# Fitting an antibody to a molybdopterin synthase sulfur carrier subunit

The surface covered by the antibody consisted of a helix and nearby loops, where acidic and polar side chains lay beside hydrophobic ones. It belonged to the molybdopterin synthase sulfur carrier subunit from Nitrososphaerota, and the sequence used may be one domain of that protein.

Target: MNQIKFFGNICNHNDKNNFSVDLANLSINQMLEILNTEYNVEQSILDKNNILIAINNVEISVLNNHDTIINSGDEISIISISHGG

Starting antibody Fv: VH: DVQLQESGPSLVKPSQTLSLTCSVTGDSITSRYWSWIRKFPGNRLEYMGYVSIGGNAYYNPSLKSRISITRDTSKNQYYLDLNSVTTEDTATYYCANGALNYWGQGTLVTVSA VL: DIVLTQSPATLSVTPGNSVSLSCRASQSVSFQLHWYQQKSHESPRLLIKYVNRLASGIPSRFSGSGSGTDFTLSINSVETEDFGMYFCQQHDSDGTTFGGGTKLEIK

In silico complex, binder last:
Amino acid sequence: MNQIKFFGNICNHNDKNNFSVDLANLSINQMLEILNTEYNVEQSILDKNNILIAINNVEISVLNNHDTIINSGDEISIISISHGG
Amino acid sequence: DVQLQESGPSLVKPSQTLSLTCSVTGDSITSRYWSWIRKFPGNRLEYMGYVSIGGNAYYNPSLKSRISITRDTSKNQYYLDLNSVTTEDTATYYCANGALNYWGQGTLVTVSA
Amino acid sequence: DIVLTQSPATLSVTPGNSVSLSCRASQSVSFQLHWYQQKSHESPRLLIKYVNRLASGIPSRFSGSGSGTDFTLSINSVETEDFGMYFCQQHDSDGTTFGGGTKLEIK
């Protein structure tokens, strides 16, 4: 099982900031598809320009970006970023 | 618990519009994608389309000229309209969420003169 | 459009034996390959999601495998409640399609 945590202005009509979900052996891209399809997180919210993604507090840009593979027990943080106007 | 229930006529004449309603309980209609699927005699399933969280629709290209999927957020319902039906549109129609893990009971619609 | 071809069309089995159902795609599909069961007069029931993940409440005698164009649903020690129709389904950027189904029936 994996824990996904949302930070910032990602709270939507779902009112959930934390999910427990099995993502083992999936890429970050595949995780984003699951969040959109099964957990109803809007695609616009998950856009690369709107969020930062970390696995166990390590940003995926230090890993393999959106091709990074998630392991069982990994904690994923999704952080909303505000853009200057 | 999300529950879906189809309603509408069981008999429609050729050339008319088939109109179905899906009533959703246990969740807000704006919280998920919502789909229509039909099963033909002979057990073939066809995905018809969906309405998104933002209210935009996607339609199976084979149906695009005849199909409309809409929703009414005040009633927590979404709808299927299929224009210009023929006997080949006879099927059991299901509503379901976008992930296809919650389904209605299905409603048989017969298209016959 | 991706065509999903399921084989065999009908599979006869004695309860207690194991079976495998095939789903073959006309082109490579993503991990969004799912399996459904449909018994007479019931709605489809999600069994396996994302190739090999059991859906909630599904017995462990069901399993899925495969990649690319070839996918398999396996039922270990078939029970009488397992008879019915089985469908594979894929989703990609161009849409959602279902296979033609396999009927699992008592031998």
């Amino acid at each position: 099982m994996n824990q996904i945590k949302f930070f910032g202005n990602i709270c939507n009509h779902n009112d959930k900031n934390n999910f427990s979900v099995d993502l083992a052996n999936l890429s970050i891209n595949q995780m984003l598809e699951i969040l959109n399809t099964e957990y109803n997180v809007e695609q616009s919210i998950l856009d690369k320009n709107n969020i930062l993604i970390a696995i166990n507090n390590v940003e995926i840009s230090v890993l393999n970006n959106h091709d990074t593979i998630i392991n069982s027990g990994d904690e994923i943080s999704i952080i909303s970023i505000s853009h200057g106007g | 618990d999300v529950q879906l229930q189809e309603s509408g006529p069981s008999l429609v004449k050729p050339s008319q519009t088939l109109s179905l309603t899906c009533s959703v309980t246990g969740d807000s209609i704006t919280s998920r994608y919502w789909s229509w699927i039909r099963k033909f005699p002979g057990n073939r399933l066809e995905y018809m389309g969906y309405v998104s969280i933002g209210g935009n629709a996607y339609y199976n290209p084979s149906l695009k000229s005849r199909i409309s999927i809409t929703r009414d957020t005040s009633k927590n319902q979404y709808y299927l309209d299929l224009n210009s039906v023929t006997t080949e549109d006879t099927a059991t129609y299901y509503c379901a969420n976008g992930a296809l893990n919650y389904w209605g009971q299905g409603t048989l619609v017969t298209v016959s003169a | 459009d991706i065509v999903l071809t399921q084989s065999p069309a009908t599979l006869s089995v004695t309860p207690g034996n194991s079976v495998s159902l095939s789903c073959r795609a006309s082109q490579s599909v993503s991990f969004q390959l799912h399996w459904y069961q449909q018994k007479s007069h019931e709605s489809p029931r999600l069994l396996i999601k994302y190739v090999n993940r059991l859906a909630s409440g599904i017995p462990s005698r069901f399993s899925g495998s495969g990649s690319g164009t070839d996918f398999t649903l396996s039922i270990n020690s078939v029970e009488t409640e397992d008879f019915g129709m089985y469908f594979c389904q894929q989703h990609d950027s161009d849409g959602t399609t279902f296979g033609g189904g396999t009927k699992l029936e008592i031998k």

All structures and binding changes were computed, not measured, reflecting how a structure prediction model rated each variant's interface. Each step made a mutation in the working design, the best design up to that point. Antibody residues are marked HC (heavy chain) or LC (light chain), and unmarked residues belong to the target. Numbering is sequential along each chain and follows no antibody scheme.

## The light chain around target L26

Step 1 made LC R53Y in CDR-L2. The arginine had hydrogen-bonded to the backbone of target D22 and A24 while resting against D22 and L26. The variant was predicted to bind about as well as before, and the working design stayed unchanged. The antibody adopted a different pose, in which the tyrosine only grazed E42, so the tie did not show that a ring could do the arginine's job.

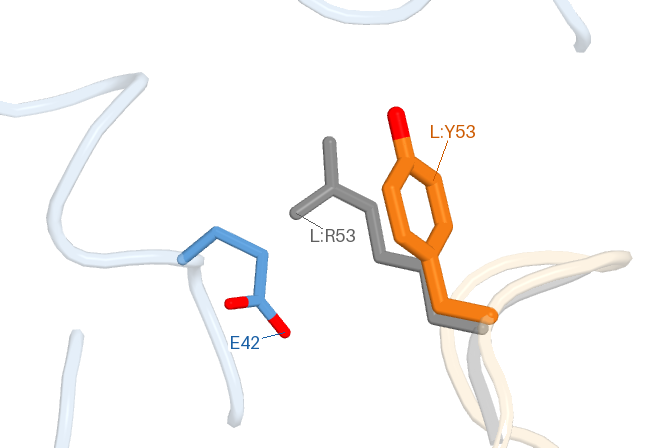
LC R53Y near target E42, with the old binder laid onto the new pose, the old side chain in gray, the new one in orange and the target residue in blue. Only one of the repeated predictions is pictured each time, with dashes for its possible hydrogen bonds; only those that persist from model to model count as bonds in the text.

Step 2 replaced the same arginine, with its hold on the target's D22 loop, through LC R53Q. This variant was predicted to bind far worse and was dropped. It could not be placed reliably on the target. Glutamine can donate hydrogen bonds, but it is shorter and uncharged, so the original pose may have depended on reach or positive charge here.

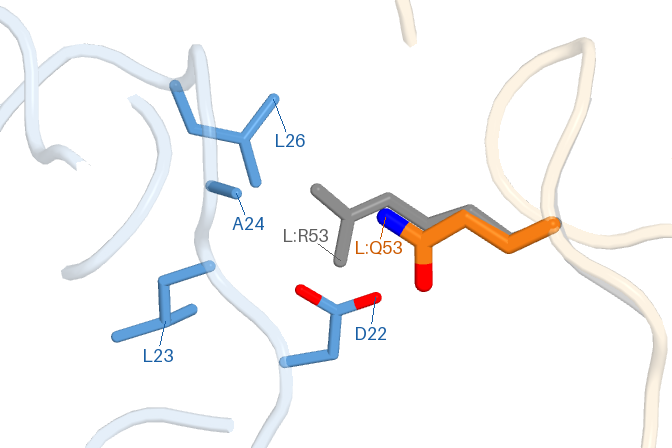
LC R53Q laid onto the earlier design's pose, beside target D22, L23, A24 and L26.

In step 3, LC F31S changed a CDR-L1 phenylalanine that lay against target L26, Q30, E33 and I34. The mutation was predicted to diminish binding, and phenylalanine was retained. No dependable pose emerged. A small, polar serine probably could not cover the hydrophobic patch formed by L26 and I34.

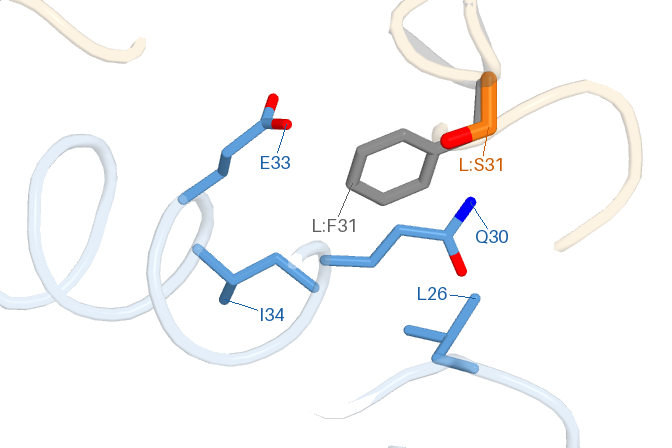
LC F31S superimposed on the earlier design's pose, with target L26, Q30, E33 and I34.

## The heavy chain along target N36 to N40

Step 4 introduced HC R32N in CDR-H1, where arginine had leaned on target N40. Predicted binding fell sharply, and the mutation was discarded. The variant's placement was uncertain, leaving no contacts to interpret. The long side chain may have supplied support that this design could not spare.

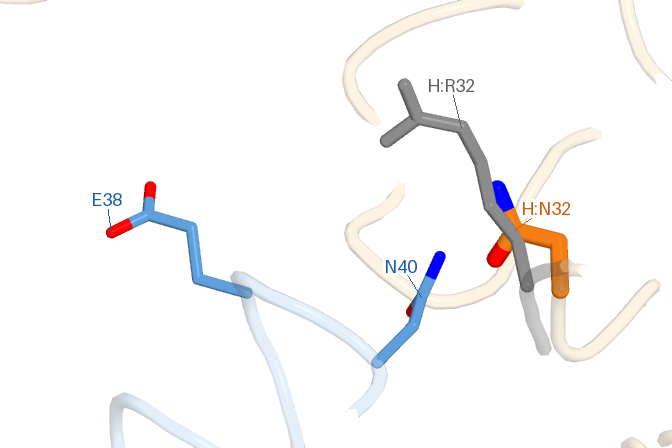
HC R32N with target E38 and N40.

Step 5 altered the neighboring position with HC Y33R, replacing a tyrosine that hydrogen-bonded to target N36. The variant was predicted to bind better and became the working design. Arginine formed hydrogen bonds to the backbone of N36 and T37, although LC Q32 lost its bond to E33. Backbone carbonyls near the end of a helix are often free to accept hydrogen bonds, which plausibly suited arginine's flexible, positively charged side chain.

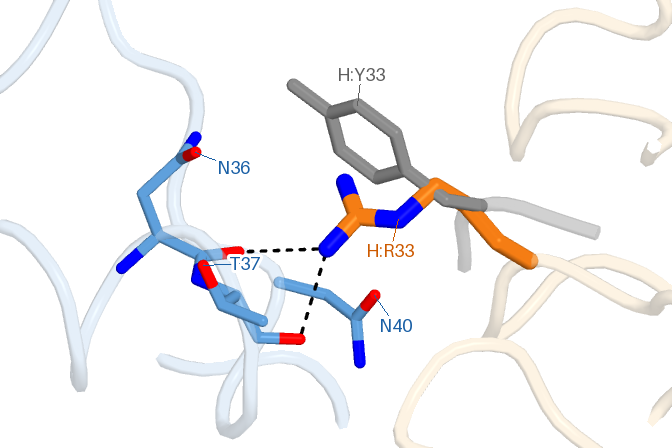
HC Y33R beside target N36, T37 and N40.

In step 6, HC G98Y placed tyrosine at a CDR-H3 position where glycine had made no lasting contact with the target. This was predicted to boost binding and was carried forward. The ring settled against T37, as did HC A99, while HC R33 gave up its bond to the T37 backbone. The larger residue probably filled space that glycine had left empty.

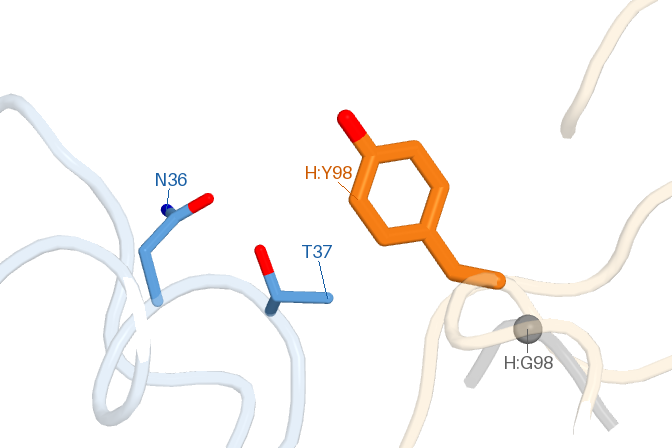
HC G98Y next to target N36 and T37.

## The target loops at D22 and N40

Step 7 made LC R53K. In the working design, the arginine now formed a salt bridge with target D22, hydrogen-bonded to its backbone and touched L26. The lysine variant was predicted to bind better, so it became the new working design. Lysine kept the salt bridge, lay along D22, L23 and L26, and hydrogen-bonded to the A24 backbone. Elsewhere, LC Q32 switched its hydrogen bond from T37 back to E33, and HC R33 lost a backbone hydrogen bond with N40. Unlike glutamine, lysine preserved the charge, and its slimmer tip may have fitted the loop more closely than arginine's.

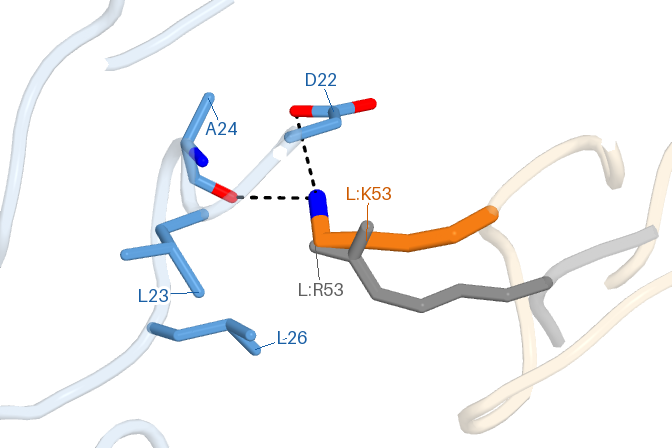
LC R53K among target D22, L23, A24 and L26.

Step 8 applied HC R32N to the updated design, whose arginine still rested on target N40. Predicted binding was essentially unchanged, and arginine stayed. The asparagine hydrogen-bonded to N40, and HC R33 regained its bond to the T37 backbone. The contrast with step 4 suggested that the mutations adopted since then had made the interface less dependent on this arginine. A mutation's effect can change with the sequence around it.

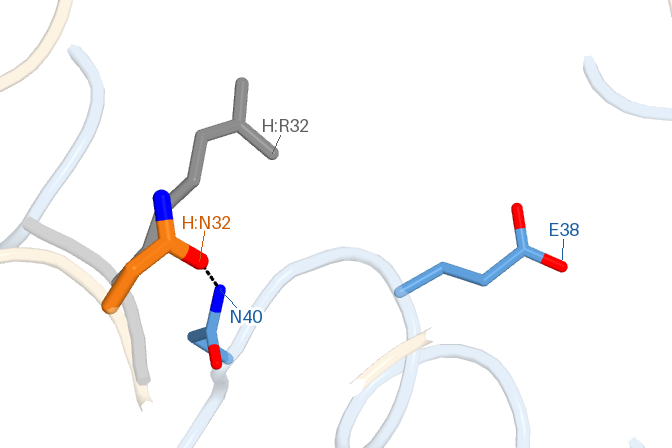
HC R32N alongside target E38 and N40.

## The helix face at target I34, T37 and E38

Step 9, LC Y50F, removed the hydroxyl from a CDR-L2 tyrosine that sat against target I34 and E38 and hydrogen-bonded to E38. The variant was predicted to bind worse and was set aside. Phenylalanine touched I34, T37 and E38 but could not supply the hydrogen bond. LC Q32 also traded E33 for T37, and LC K53 lost its packing against D22. The hydroxyl's bond to the glutamate therefore seemed to matter beyond the ring's packing.

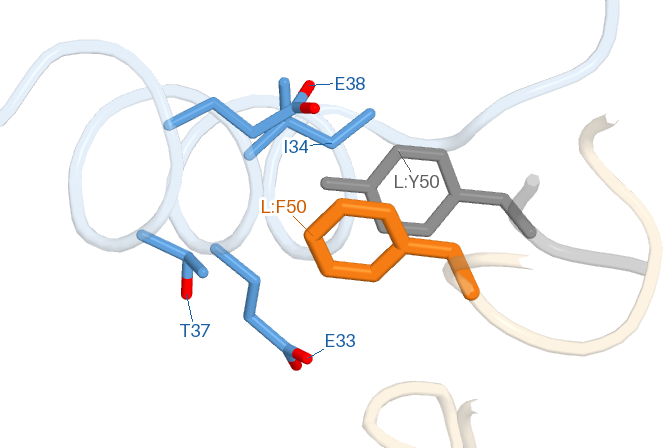
LC Y50F with target E33, I34, T37 and E38.

In step 10, LC Y50L exchanged that tyrosine, with its contacts to target I34 and E38, for a branched aliphatic residue. This mutation was predicted to diminish binding greatly, and tyrosine remained. Leucine reached only I34, while HC A99 lost contact with T37 and LC K53 with L23. Read with step 9, this implied that the broad ring and its hydroxyl each contributed.

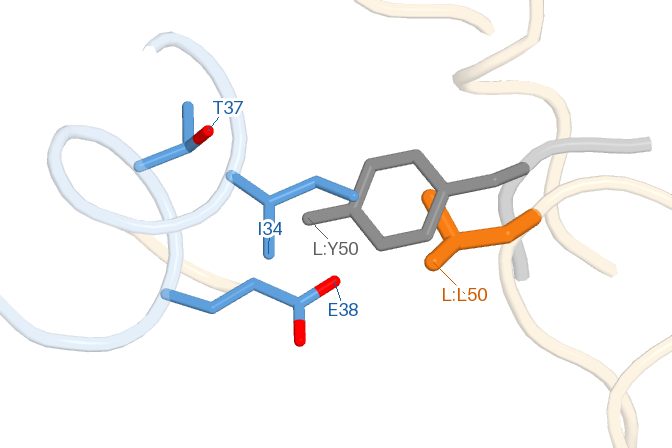
LC Y50L near target I34, T37 and E38.

Step 11 made HC Y98F, taking the hydroxyl from the tyrosine that lay on target T37. The prediction showed no appreciable change in binding, and the working design kept tyrosine. Phenylalanine also rested on T37. In contrast to LC Y50, this tyrosine had made no hydrogen bond to the target, so the ring was probably the useful part.

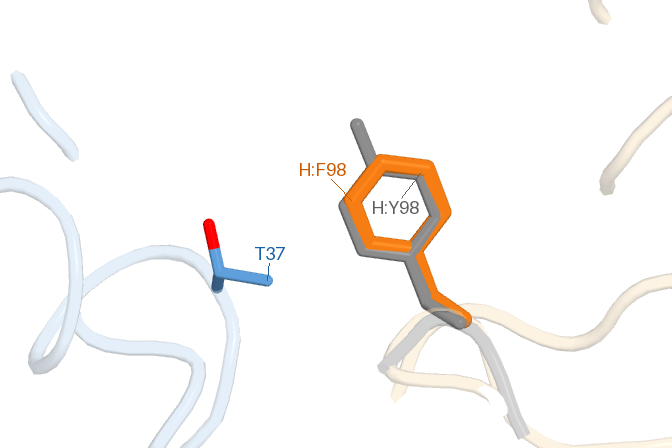
HC Y98F beside target T37.

Step 12 introduced HC A99K in CDR-H3, where alanine had sat against target T37 and E38. The variant was predicted to bind much worse and was rejected. Lysine still touched both residues but formed no salt bridge with E38, and contact was lost between HC R32 and N40 and between LC K53 and L23. Despite its complementary charge, the long side chain may have pushed other parts of the antibody out of position.

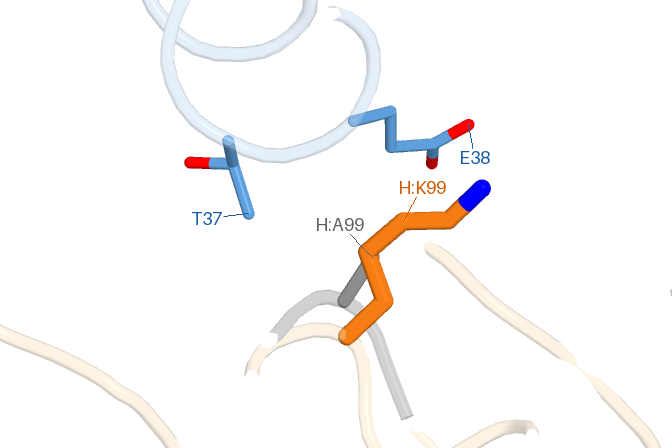
HC A99K with target T37 and E38.

In step 13, HC A99S added a hydroxyl to the same alanine beside target T37 and E38. Binding was predicted to stay about level, so alanine was retained. Serine kept the contact with T37, though not with E38. Its tolerance suggested that small size mattered more here than hydrophobicity.

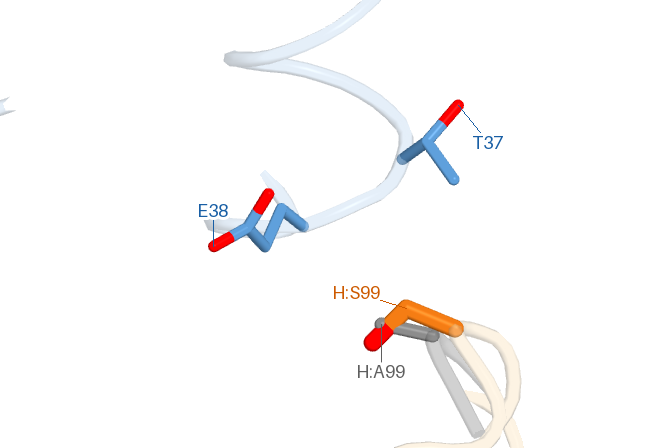
HC A99S next to target T37 and E38.

Step 14 made LC K49V at a framework position whose lysine formed a salt bridge with target E38. A large loss of binding was predicted, and the mutation was not kept. Valine had no consistent contact with the target. Short and uncharged, it presumably left E38 without its charge partner, a role that had been filled from outside the CDRs.

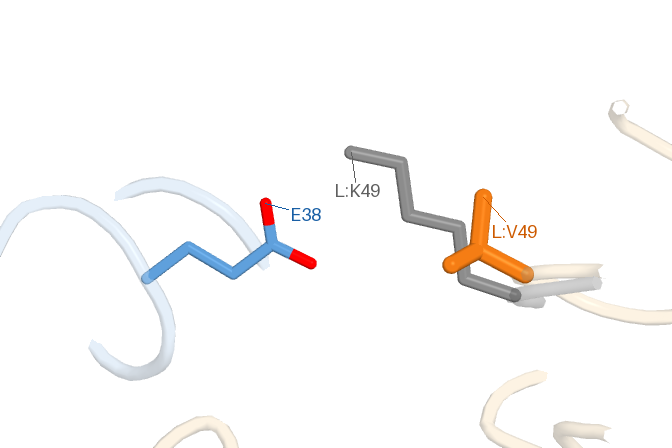
LC K49V near target E38.

Step 15, HC A99Q, put glutamine in place of the alanine resting on target T37 and E38. It was predicted to diminish binding severely, and the working design was left as it was. Glutamine touched both residues and hydrogen-bonded to their backbone, and HC R33 gained a bond to the T37 backbone, but HC R32 lost contact with N40. The added hydrogen bonds did not explain the result. As with lysine, crowding at a site suited to alanine or serine was the likelier cause.

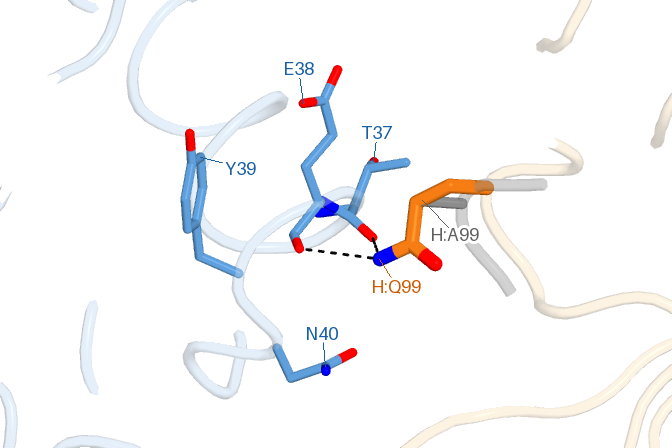
HC A99Q among target T37, E38, Y39 and N40.

## The whole interface

The best design was the one reached in step 7, combining HC Y33R, HC G98Y and LC R53K. It was predicted to bind far better than the starting antibody, with moderate confidence in the modelled interface.

Final antibody Fv: VH: DVQLQESGPSLVKPSQTLSLTCSVTGDSITSRRWSWIRKFPGNRLEYMGYVSIGGNAYYNPSLKSRISITRDTSKNQYYLDLNSVTTEDTATYYCANYALNYWGQGTLVTVSA VL: DIVLTQSPATLSVTPGNSVSLSCRASQSVSFQLHWYQQKSHESPRLLIKYVNKLASGIPSRFSGSGSGTDFTLSINSVETEDFGMYFCQQHDSDGTTFGGGTKLEIK

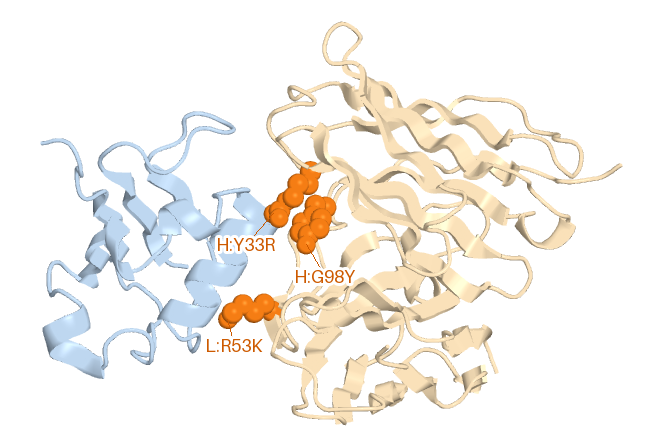
The final complex, with the target in pale blue, the antibody in pale orange and the side chains that differ from the start as orange spheres.

On the light chain, the predictions favored positive charges facing the target's acidic residues: LC K49 at E38, and LC K53, in preference to arginine, at D22. They also favored aromatic rings against the helix, with LC F31 covering L26 and I34, and LC Y50 offering both ring and hydroxyl to E38. LC Q32 hydrogen-bonded to E33, although it was never varied.

On the heavy chain, they favored HC R33 as a donor to the N36 backbone, tyrosine or phenylalanine at HC 98 against T37, and alanine or serine at HC 99. Arginine at HC 32 was the safer partner for N40, since asparagine matched it only in the improved design.

The predictions argued against shrinking the light chain's contacting rings, removing the LC Y50 hydroxyl, or putting shorter, neutral residues at LC 49 and LC 53. They also disfavored long side chains at HC 99, even when these offered a complementary charge or new hydrogen bonds.